The target was large ribosomal subunit protein uL23.

Target sequence: MSTDHYRILEKPLITEKSTMMLEDGNRVMFQVKRDANKLQIKQAVEKIFNVTVLDVNTLNVKPRQKRFGRNVGFTKASKKAIVTLKDGDKIDFFEGA

Starting antibody Fv, numbered sequentially along each chain: VH: QVQLQESGPGLVKPSETLSLTCTVSGFSYIYNVIHWVRQAPGKGLEWLGVIHTIGFKLYNTPFTSRLTISVDTSKNQFSLKLSSVTAADTAVYYCARQSHGVLLHWGQGTLVTVSS VL: EIVLTQSPDFQSVTPKEKVTITCRASQSVGKWLHWYQQKPDQSPKLLIKHASTLASGIPSRFSGSGSGTDFTLTINSLEAEDAATYYCQQNYTRRLTFGQGTKLEIK

Modelled complex:
């Protein structure tokens, strides 16, 4: 159970919108496993980044049809999480490894 | 309880590469955000960069061409390499662990002297 | 880059007096401003986090105030052990910066 934190958070989402959320309300956005619940997301973020999470909001992203030439496929179903941090706590995303 | 320990050679020749390690102990701390900060003799604190155990890192702008920060997750060890050193790089080098947005835990520091 | 300018650079003070150290940021950092104490030959130690919150184990004679660009560290009744250099530090931006330091000596 303690090692599952890494599998809950798939990647940070760094966009103009997510950057504004950080500046306006100390919020950070992640792509998370589709079956992750809010408690699992909270625990993963707190453990990995050593912060206190006040709130988690989730959004399911539906698969969308796309085409590559003559092939038709679907984008992967995913889940996004908006995580609100305690005042004074901070997560910064930088260049990846 | 977290403990940080810097180690490396105390003397480095000009134009060579300074190499340091920071070992983080305290078994409950698998994930770390480690900053490197240096202090030239008689001078103030200078932030060099940061790395997360998960691989994210950022360097202070003047050092982007000379500095490499890395992590060995199996040993919970963080490394700093600073290439092409000069006397201006003589300093005490600290590693510090971020907790709740602040640099709460500091190593004792290690003096590196750049001299012929 | 956010520049933090401390004042004064140096102060010689008498025990039991009130000491005030200021830190001015070149642009607003909100409450993302922290204070560290560094005694001779020691590592820095966190005193105040998030502008005004006293760190664990720090005596109550230390306090911090301010937000935005102007911040103050106060030592209400100076003790001999408070002789040290004090640094403000911001993490509003991803790249951290420190003030130049304020050295306090005991008369």

All structures and outcomes described here were predicted by computation, and none has been tested experimentally.

The first mutant, light N91D, was predicted to be neutral. It exchanged an amide in CDR-L3 for a negatively charged group of similar size. Neither the starting design nor the mutant could be placed reliably on the target, so there were no contacts to compare, and the starting design remained the baseline.

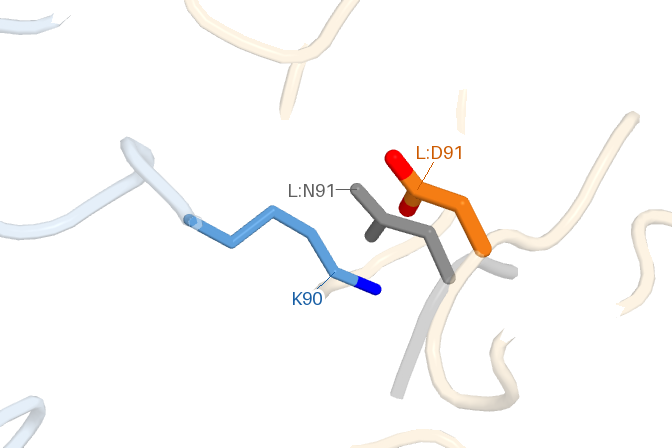
Light N91D is shown near target Lys90, with the old side chain in gray, the new one in orange and the target in blue. Each close-up shows one of several predicted models, with close polar atoms joined by dashes; some don't hold up in repeat predictions, and the text doesn't count them.

Heavy H52D and heavy F56M, made together in CDR-H2, were computed to be unfavorable. Two rings gave way to an acid and a flexible thioether, but the binding mode was still uncertain and neither mutation could be blamed individually. The pair was dropped.

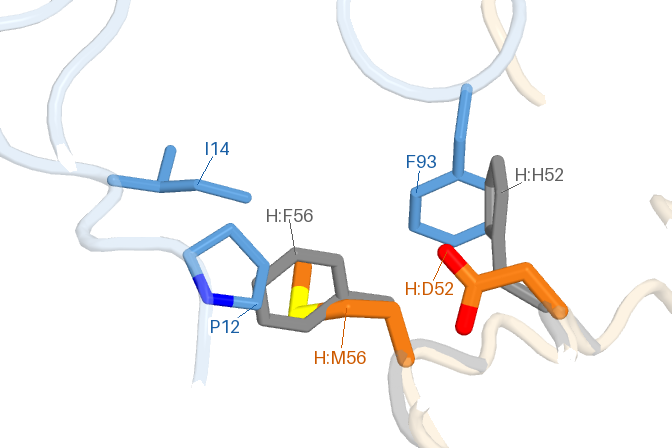
Heavy H52D and F56M are shown with target Pro12, Ile14 and Phe93, with the old binder laid onto the new pose.

Predicted affinity was also lower for heavy L58W combined with heavy H100S. One mutation added bulk in CDR-H2 and the other removed it in CDR-H3. Without a dependable model of either complex, the loss had no structural explanation, and the baseline stood.

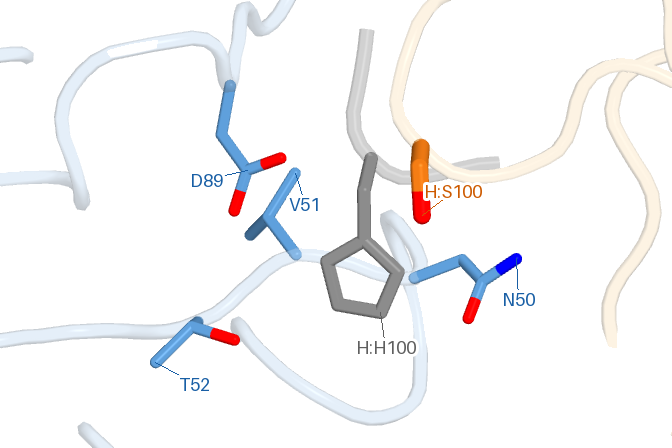
Heavy H100S is shown with target Asn50, Val51, Thr52 and Asp89.

With heavy G101S and light Y92F, the modelled interface improved greatly, and this mutant became the baseline. The antibody now took up a well-defined position. Heavy Ser101 in CDR-H3 formed a hydrogen bond to the backbone of target Lys90, while light Phe92 only grazed that residue. Serine offers a hydroxyl that glycine lacks and restricts a loop's flexibility, so it was the more plausible contributor, although this mutant alone could not separate the two mutations.

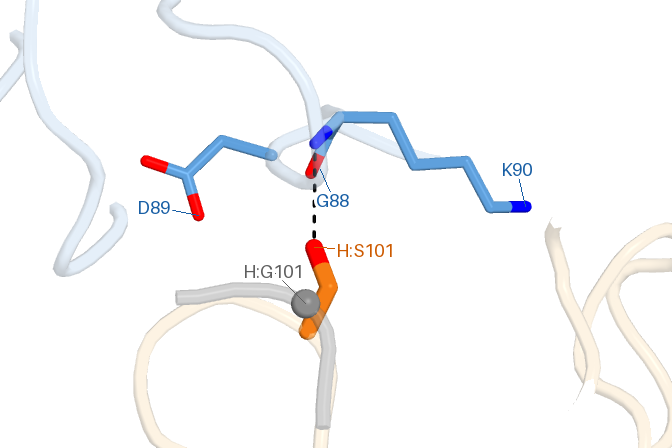
Heavy G101S is shown with target Gly88, Asp89 and Lys90.

Heavy V33I was expected to enhance affinity and was carried forward. Valine at this CDR-H1 position had made no consistent contact, whereas isoleucine, one carbon larger, just reached target Phe49. Hydrogen bonds also appeared from the backbone of heavy Gln98 to target Asn50, and from that of light Phe92 to target Lys90. Since the direct contact was so slight, part of the benefit may have come from better seating of the neighboring loops.

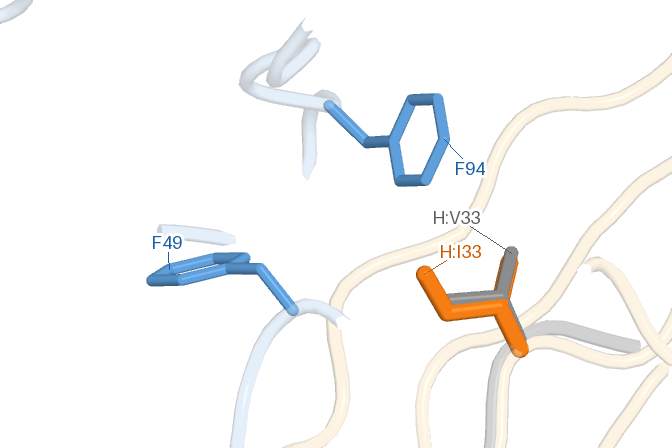
Heavy V33I is shown with target Phe49 and Phe94.

Light F92Y, which restored the original tyrosine, left predicted affinity essentially unchanged. Both residues bonded to target Lys90 through their backbone, which does not require a ring hydroxyl. This reversion suggested that heavy G101S had supplied most of the earlier large gain. The baseline kept light Phe92.

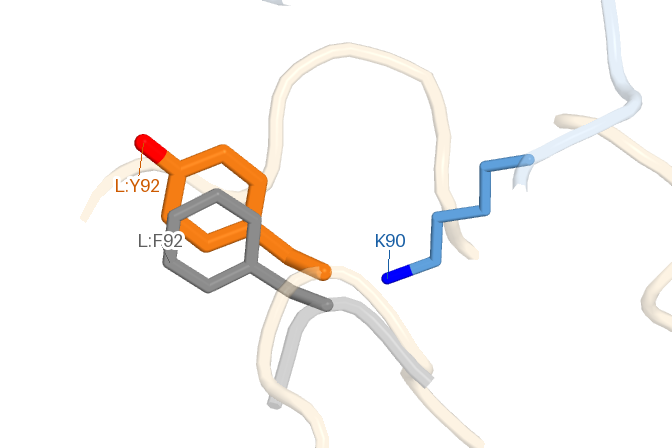
Light F92Y is shown with target Lys90.

Heavy H100Y was predicted to be strongly deleterious and was discarded. The CDR-H3 histidine had rested against target Val51 and Asp89, formed a backbone-to-backbone hydrogen bond with target Asn50, and bonded to Asp89 through its side chain. Tyrosine preserved the backbone bond and the packing but lost the bond to Asp89. A new bond from light His50 to the backbone of target Gly88 did not compensate. The compact imidazole probably placed a donor beside the carboxylate in a way the longer phenol could not.

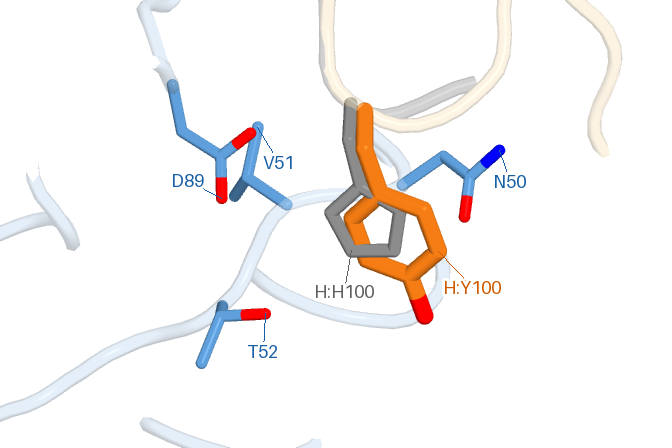
Heavy H100Y is shown with target Asn50, Val51, Thr52 and Asp89.

When heavy Y31N was paired with heavy H100I, the modelled interface deteriorated sharply, and the antibody no longer had a reliable placement. In the baseline, heavy Tyr31 in CDR-H1 lay against target His5, Tyr6, Lys47 and Ile48. Asparagine offered much less surface for that role, and isoleucine could not reproduce the histidine's side-chain bond to target Asp89. Either loss could have mattered, and neither mutation was kept.

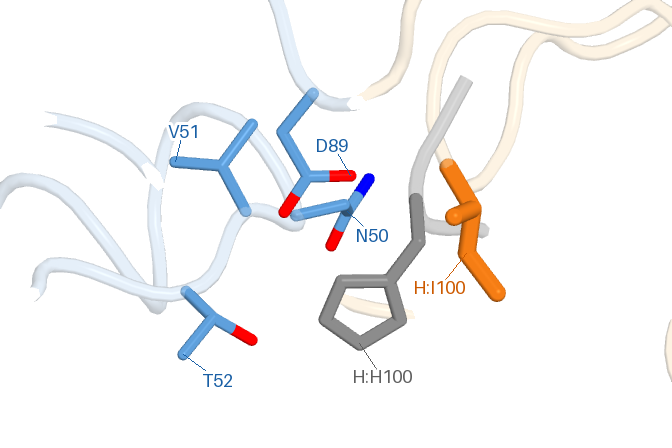
Heavy H100I is shown with target Asn50, Val51, Thr52 and Asp89.

Heavy F56M, this time alone, was computed to be favorable and entered the baseline. Phenylalanine had contacted target Phe94 and Ala97, while methionine settled against target Phe49, Phe93 and Phe94. A flexible, sulfur-containing chain suits aromatic surroundings and may have fitted this cluster better than a rigid ring. The result cast suspicion on heavy H52D in the earlier pair, although the background had changed since then.

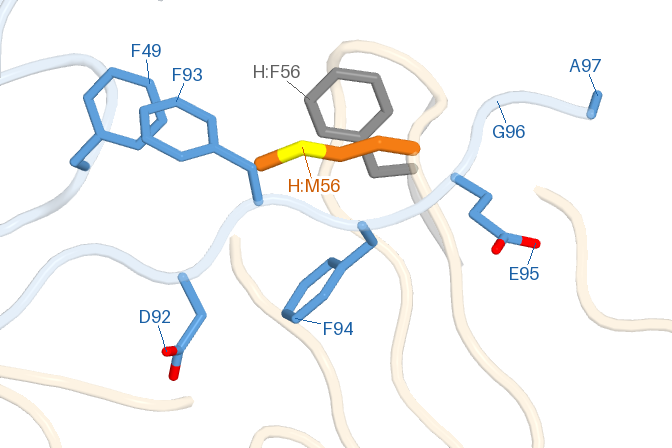
Heavy F56M is shown with target Phe49 and the stretch from Asp92 to Ala97.

Heavy I54Y was expected to reduce affinity and was not retained. The CDR-H2 isoleucine had only brushed target Ile48. Tyrosine packed against both Ile48 and target Tyr6, and heavy Tyr31 also gained contact with Tyr6, but heavy His52 lost its packing on Ile48. The larger ring may therefore have made its contacts at the expense of a more useful one next door.

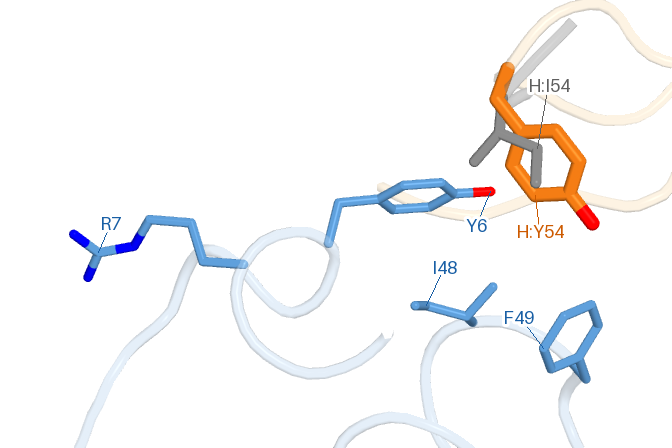
Heavy I54Y is shown with target Tyr6, Arg7, Ile48 and Phe49.

Combining heavy I33P with heavy M56G gave a much lower predicted affinity, so both were rejected. Heavy Ile33 by now packed against target Phe49, and proline made no lasting contact in its place. Glycine gave up methionine's hold on the phenylalanine cluster, leaving only a faint touch on target Phe94. Both mutations withdrew nonpolar surface from the same patch and could also have altered loop shape, so their shares of the loss remained unknown.

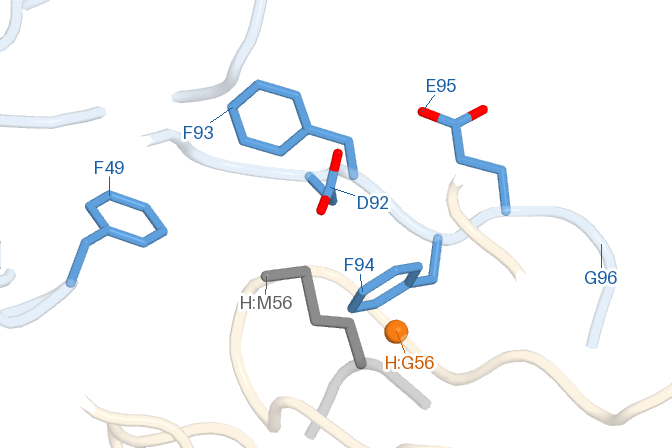
Heavy M56G is shown with target Phe49 and the stretch from Asp92 to Gly96.

Heavy K57W was computed to be neutral, and the baseline kept lysine. This CDR-H2 residue had been joined backbone to backbone with target Glu95. Tryptophan made that kind of hydrogen bond with target Gly96 instead and leaned against it, while light His50 gained contact with target Asp87. The position appeared to work mainly through its backbone, with little to gain from a large ring.

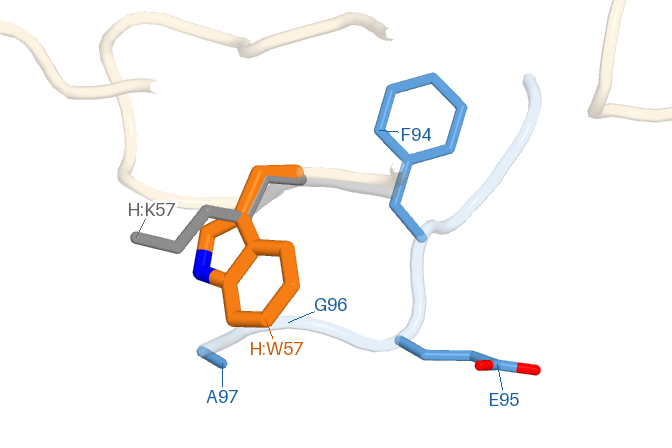
Heavy K57W is shown with target Phe94, Glu95, Gly96 and Ala97.

The neighboring mutation heavy L58T was predicted to be deleterious and was set aside. Threonine still touched target Phe94, as leucine had, and added a hydrogen bond to the backbone of target Glu95. Elsewhere, heavy Ile33 reached Phe94, light His50 bonded to the backbone of target Gly88, and light Arg94 formed a salt bridge with Glu95. These gains did not explain the outcome. Possibly leucine's larger nonpolar surface covered the phenylalanine better, while the new polar interactions did little more than replace bonds to water.

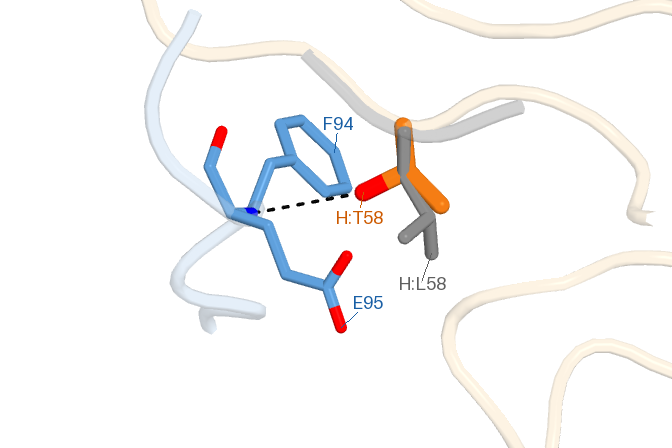
Heavy L58T is shown with target Phe94 and Glu95.

Heavy K57H made no appreciable difference to predicted affinity and was not adopted. Histidine kept the same main-chain hydrogen bond with target Glu95. Lysine, tryptophan and histidine differ widely in size and charge, so their equivalence supported the view that this side chain mattered little.

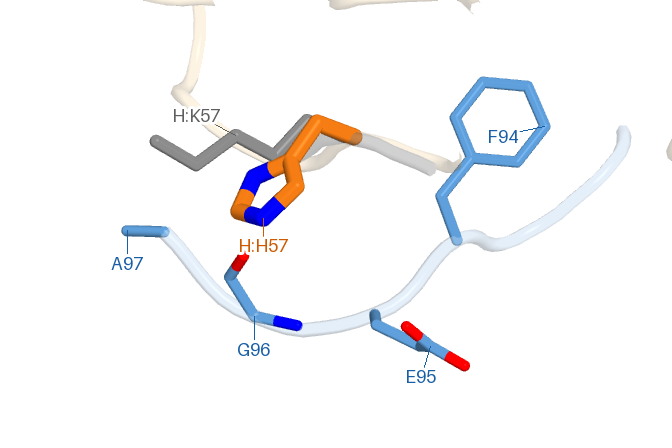
Heavy K57H is shown with target Phe94, Glu95, Gly96 and Ala97.

Light F92L was likewise predicted to be neutral, leaving the baseline in place. Phenylalanine was now only in marginal contact with target Lys90, and leucine formed a hydrogen bond to that residue through its backbone. An aromatic ring seemed unnecessary at this CDR-L3 position.

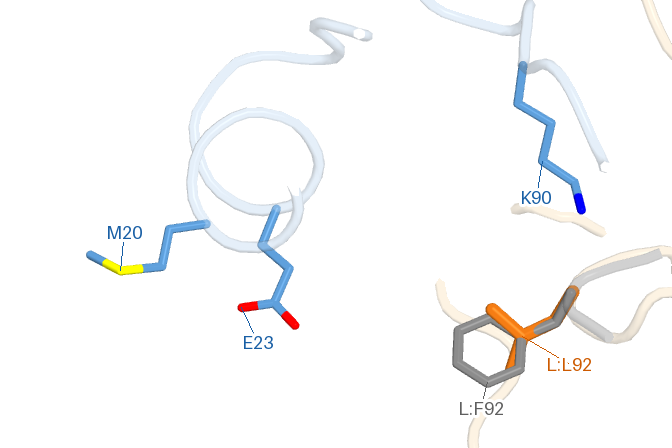
Light F92L is shown with target Met20, Glu23 and Lys90.

The mutant carrying heavy Y31K and light F92V was computed to be unfavorable and was dropped. Heavy Tyr31 had packed against target Lys47 and Ile48. Lysine retained the Ile48 contact and used its backbone to bond with target Lys47 and Asn50, but no longer packed on Lys47. Light Val92 skimmed target Lys90 much as phenylalanine had, while light Trp32 lost contact with target Asp89. Losing the tyrosine ring, placing like charges together or loosening the light chain's packing could each have contributed.

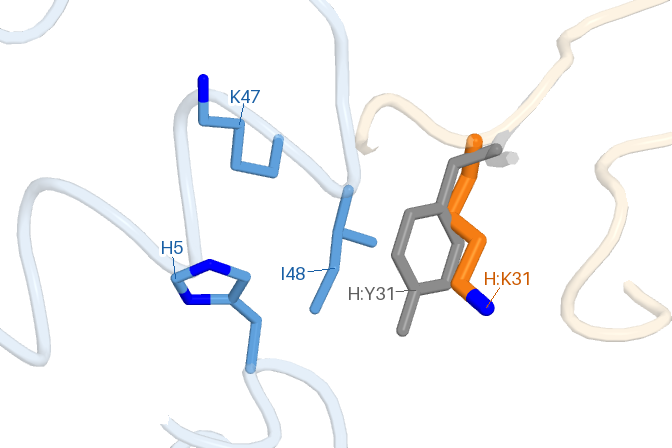
Heavy Y31K is shown with target His5, Lys47 and Ile48.

With heavy Y31F, the modelled interface neither improved nor deteriorated noticeably, and tyrosine stayed. Phenylalanine maintained the packing on target Lys47 and Ile48 and also reached target Tyr6. The backbone of heavy Ser28 gained a hydrogen bond to Lys47, and heavy Met56 met target Ala97, without net benefit. The ring appeared sufficient here and the hydroxyl dispensable.

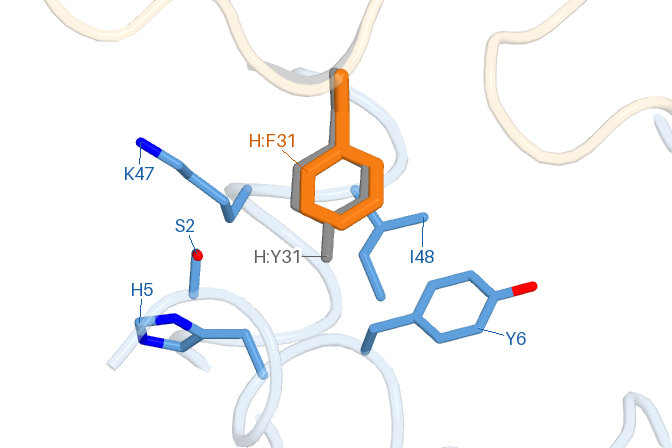
Heavy Y31F is shown with target Ser2, His5, Tyr6, Lys47 and Ile48.

Heavy S99T was expected to leave affinity about the same and was not taken up. The CDR-H3 serine had formed a hydrogen bond to target Asn50, which threonine scarcely contacted. That bond was apparently worth little, unlike the one from the adjacent heavy His100 to target Asp89.

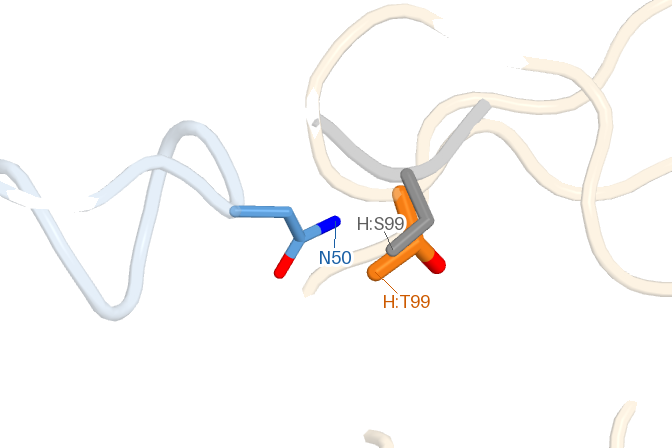
Heavy S99T is shown with target Asn50.

The best design overall was the baseline established by heavy F56M. It carried heavy V33I, F56M and G101S together with light Y92F, had a confidently modelled interface, and was far higher in predicted affinity than the starting design.

Final sequence: VH: QVQLQESGPGLVKPSETLSLTCTVSGFSYIYNIIHWVRQAPGKGLEWLGVIHTIGMKLYNTPFTSRLTISVDTSKNQFSLKLSSVTAADTAVYYCARQSHSVLLHWGQGTLVTVSS VL: EIVLTQSPDFQSVTPKEKVTITCRASQSVGKWLHWYQQKPDQSPKLLIKHASTLASGIPSRFSGSGSGTDFTLTINSLEAEDAATYYCQQNFTRRLTFGQGTKLEIK

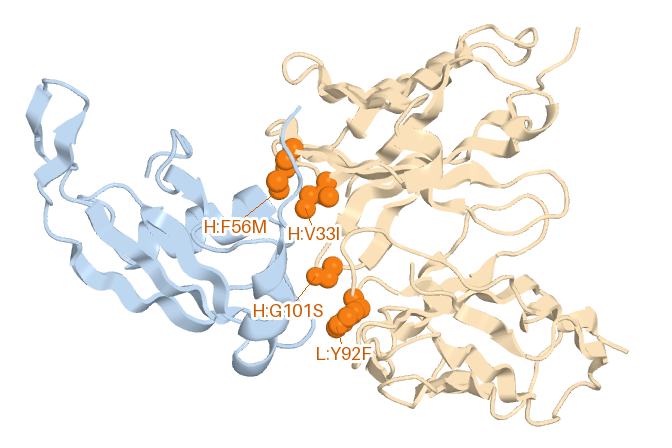
The whole final complex is shown with the target in pale blue, the binder in pale orange and the side chains that differ from the start as orange spheres.

Taken together, the predictions favored a binder that met this target with a polar CDR-H3 and a nonpolar surface beside it. In CDR-H3, they favored histidine at heavy 100, bonding to target Asn50 through its backbone and to target Asp89 through its ring, and serine at heavy 101, bonding to the backbone of target Lys90. Light Trp32, His50 and Asn91 supported this region along target Gly88 to Lys90.

Against target Phe49, Phe93 and Phe94, the preference was for medium-sized hydrophobic side chains: isoleucine at heavy 33, methionine at heavy 56 and leucine at heavy 58, with heavy Val50 and light Arg94 also covering Phe94. At target Lys47 and Ile48, either tyrosine or phenylalanine served at heavy 31, alongside heavy His52, which both packed against Ile48 and bonded to its backbone.

Heavy 57, heavy 99 and light 92 tolerated the single mutations tried. The predictions argued against replacing heavy His100, stripping side chains from the phenylalanine patch, putting a small polar residue at heavy 58 or adding a bulky ring at heavy 54, even when such a mutation brought new contacts.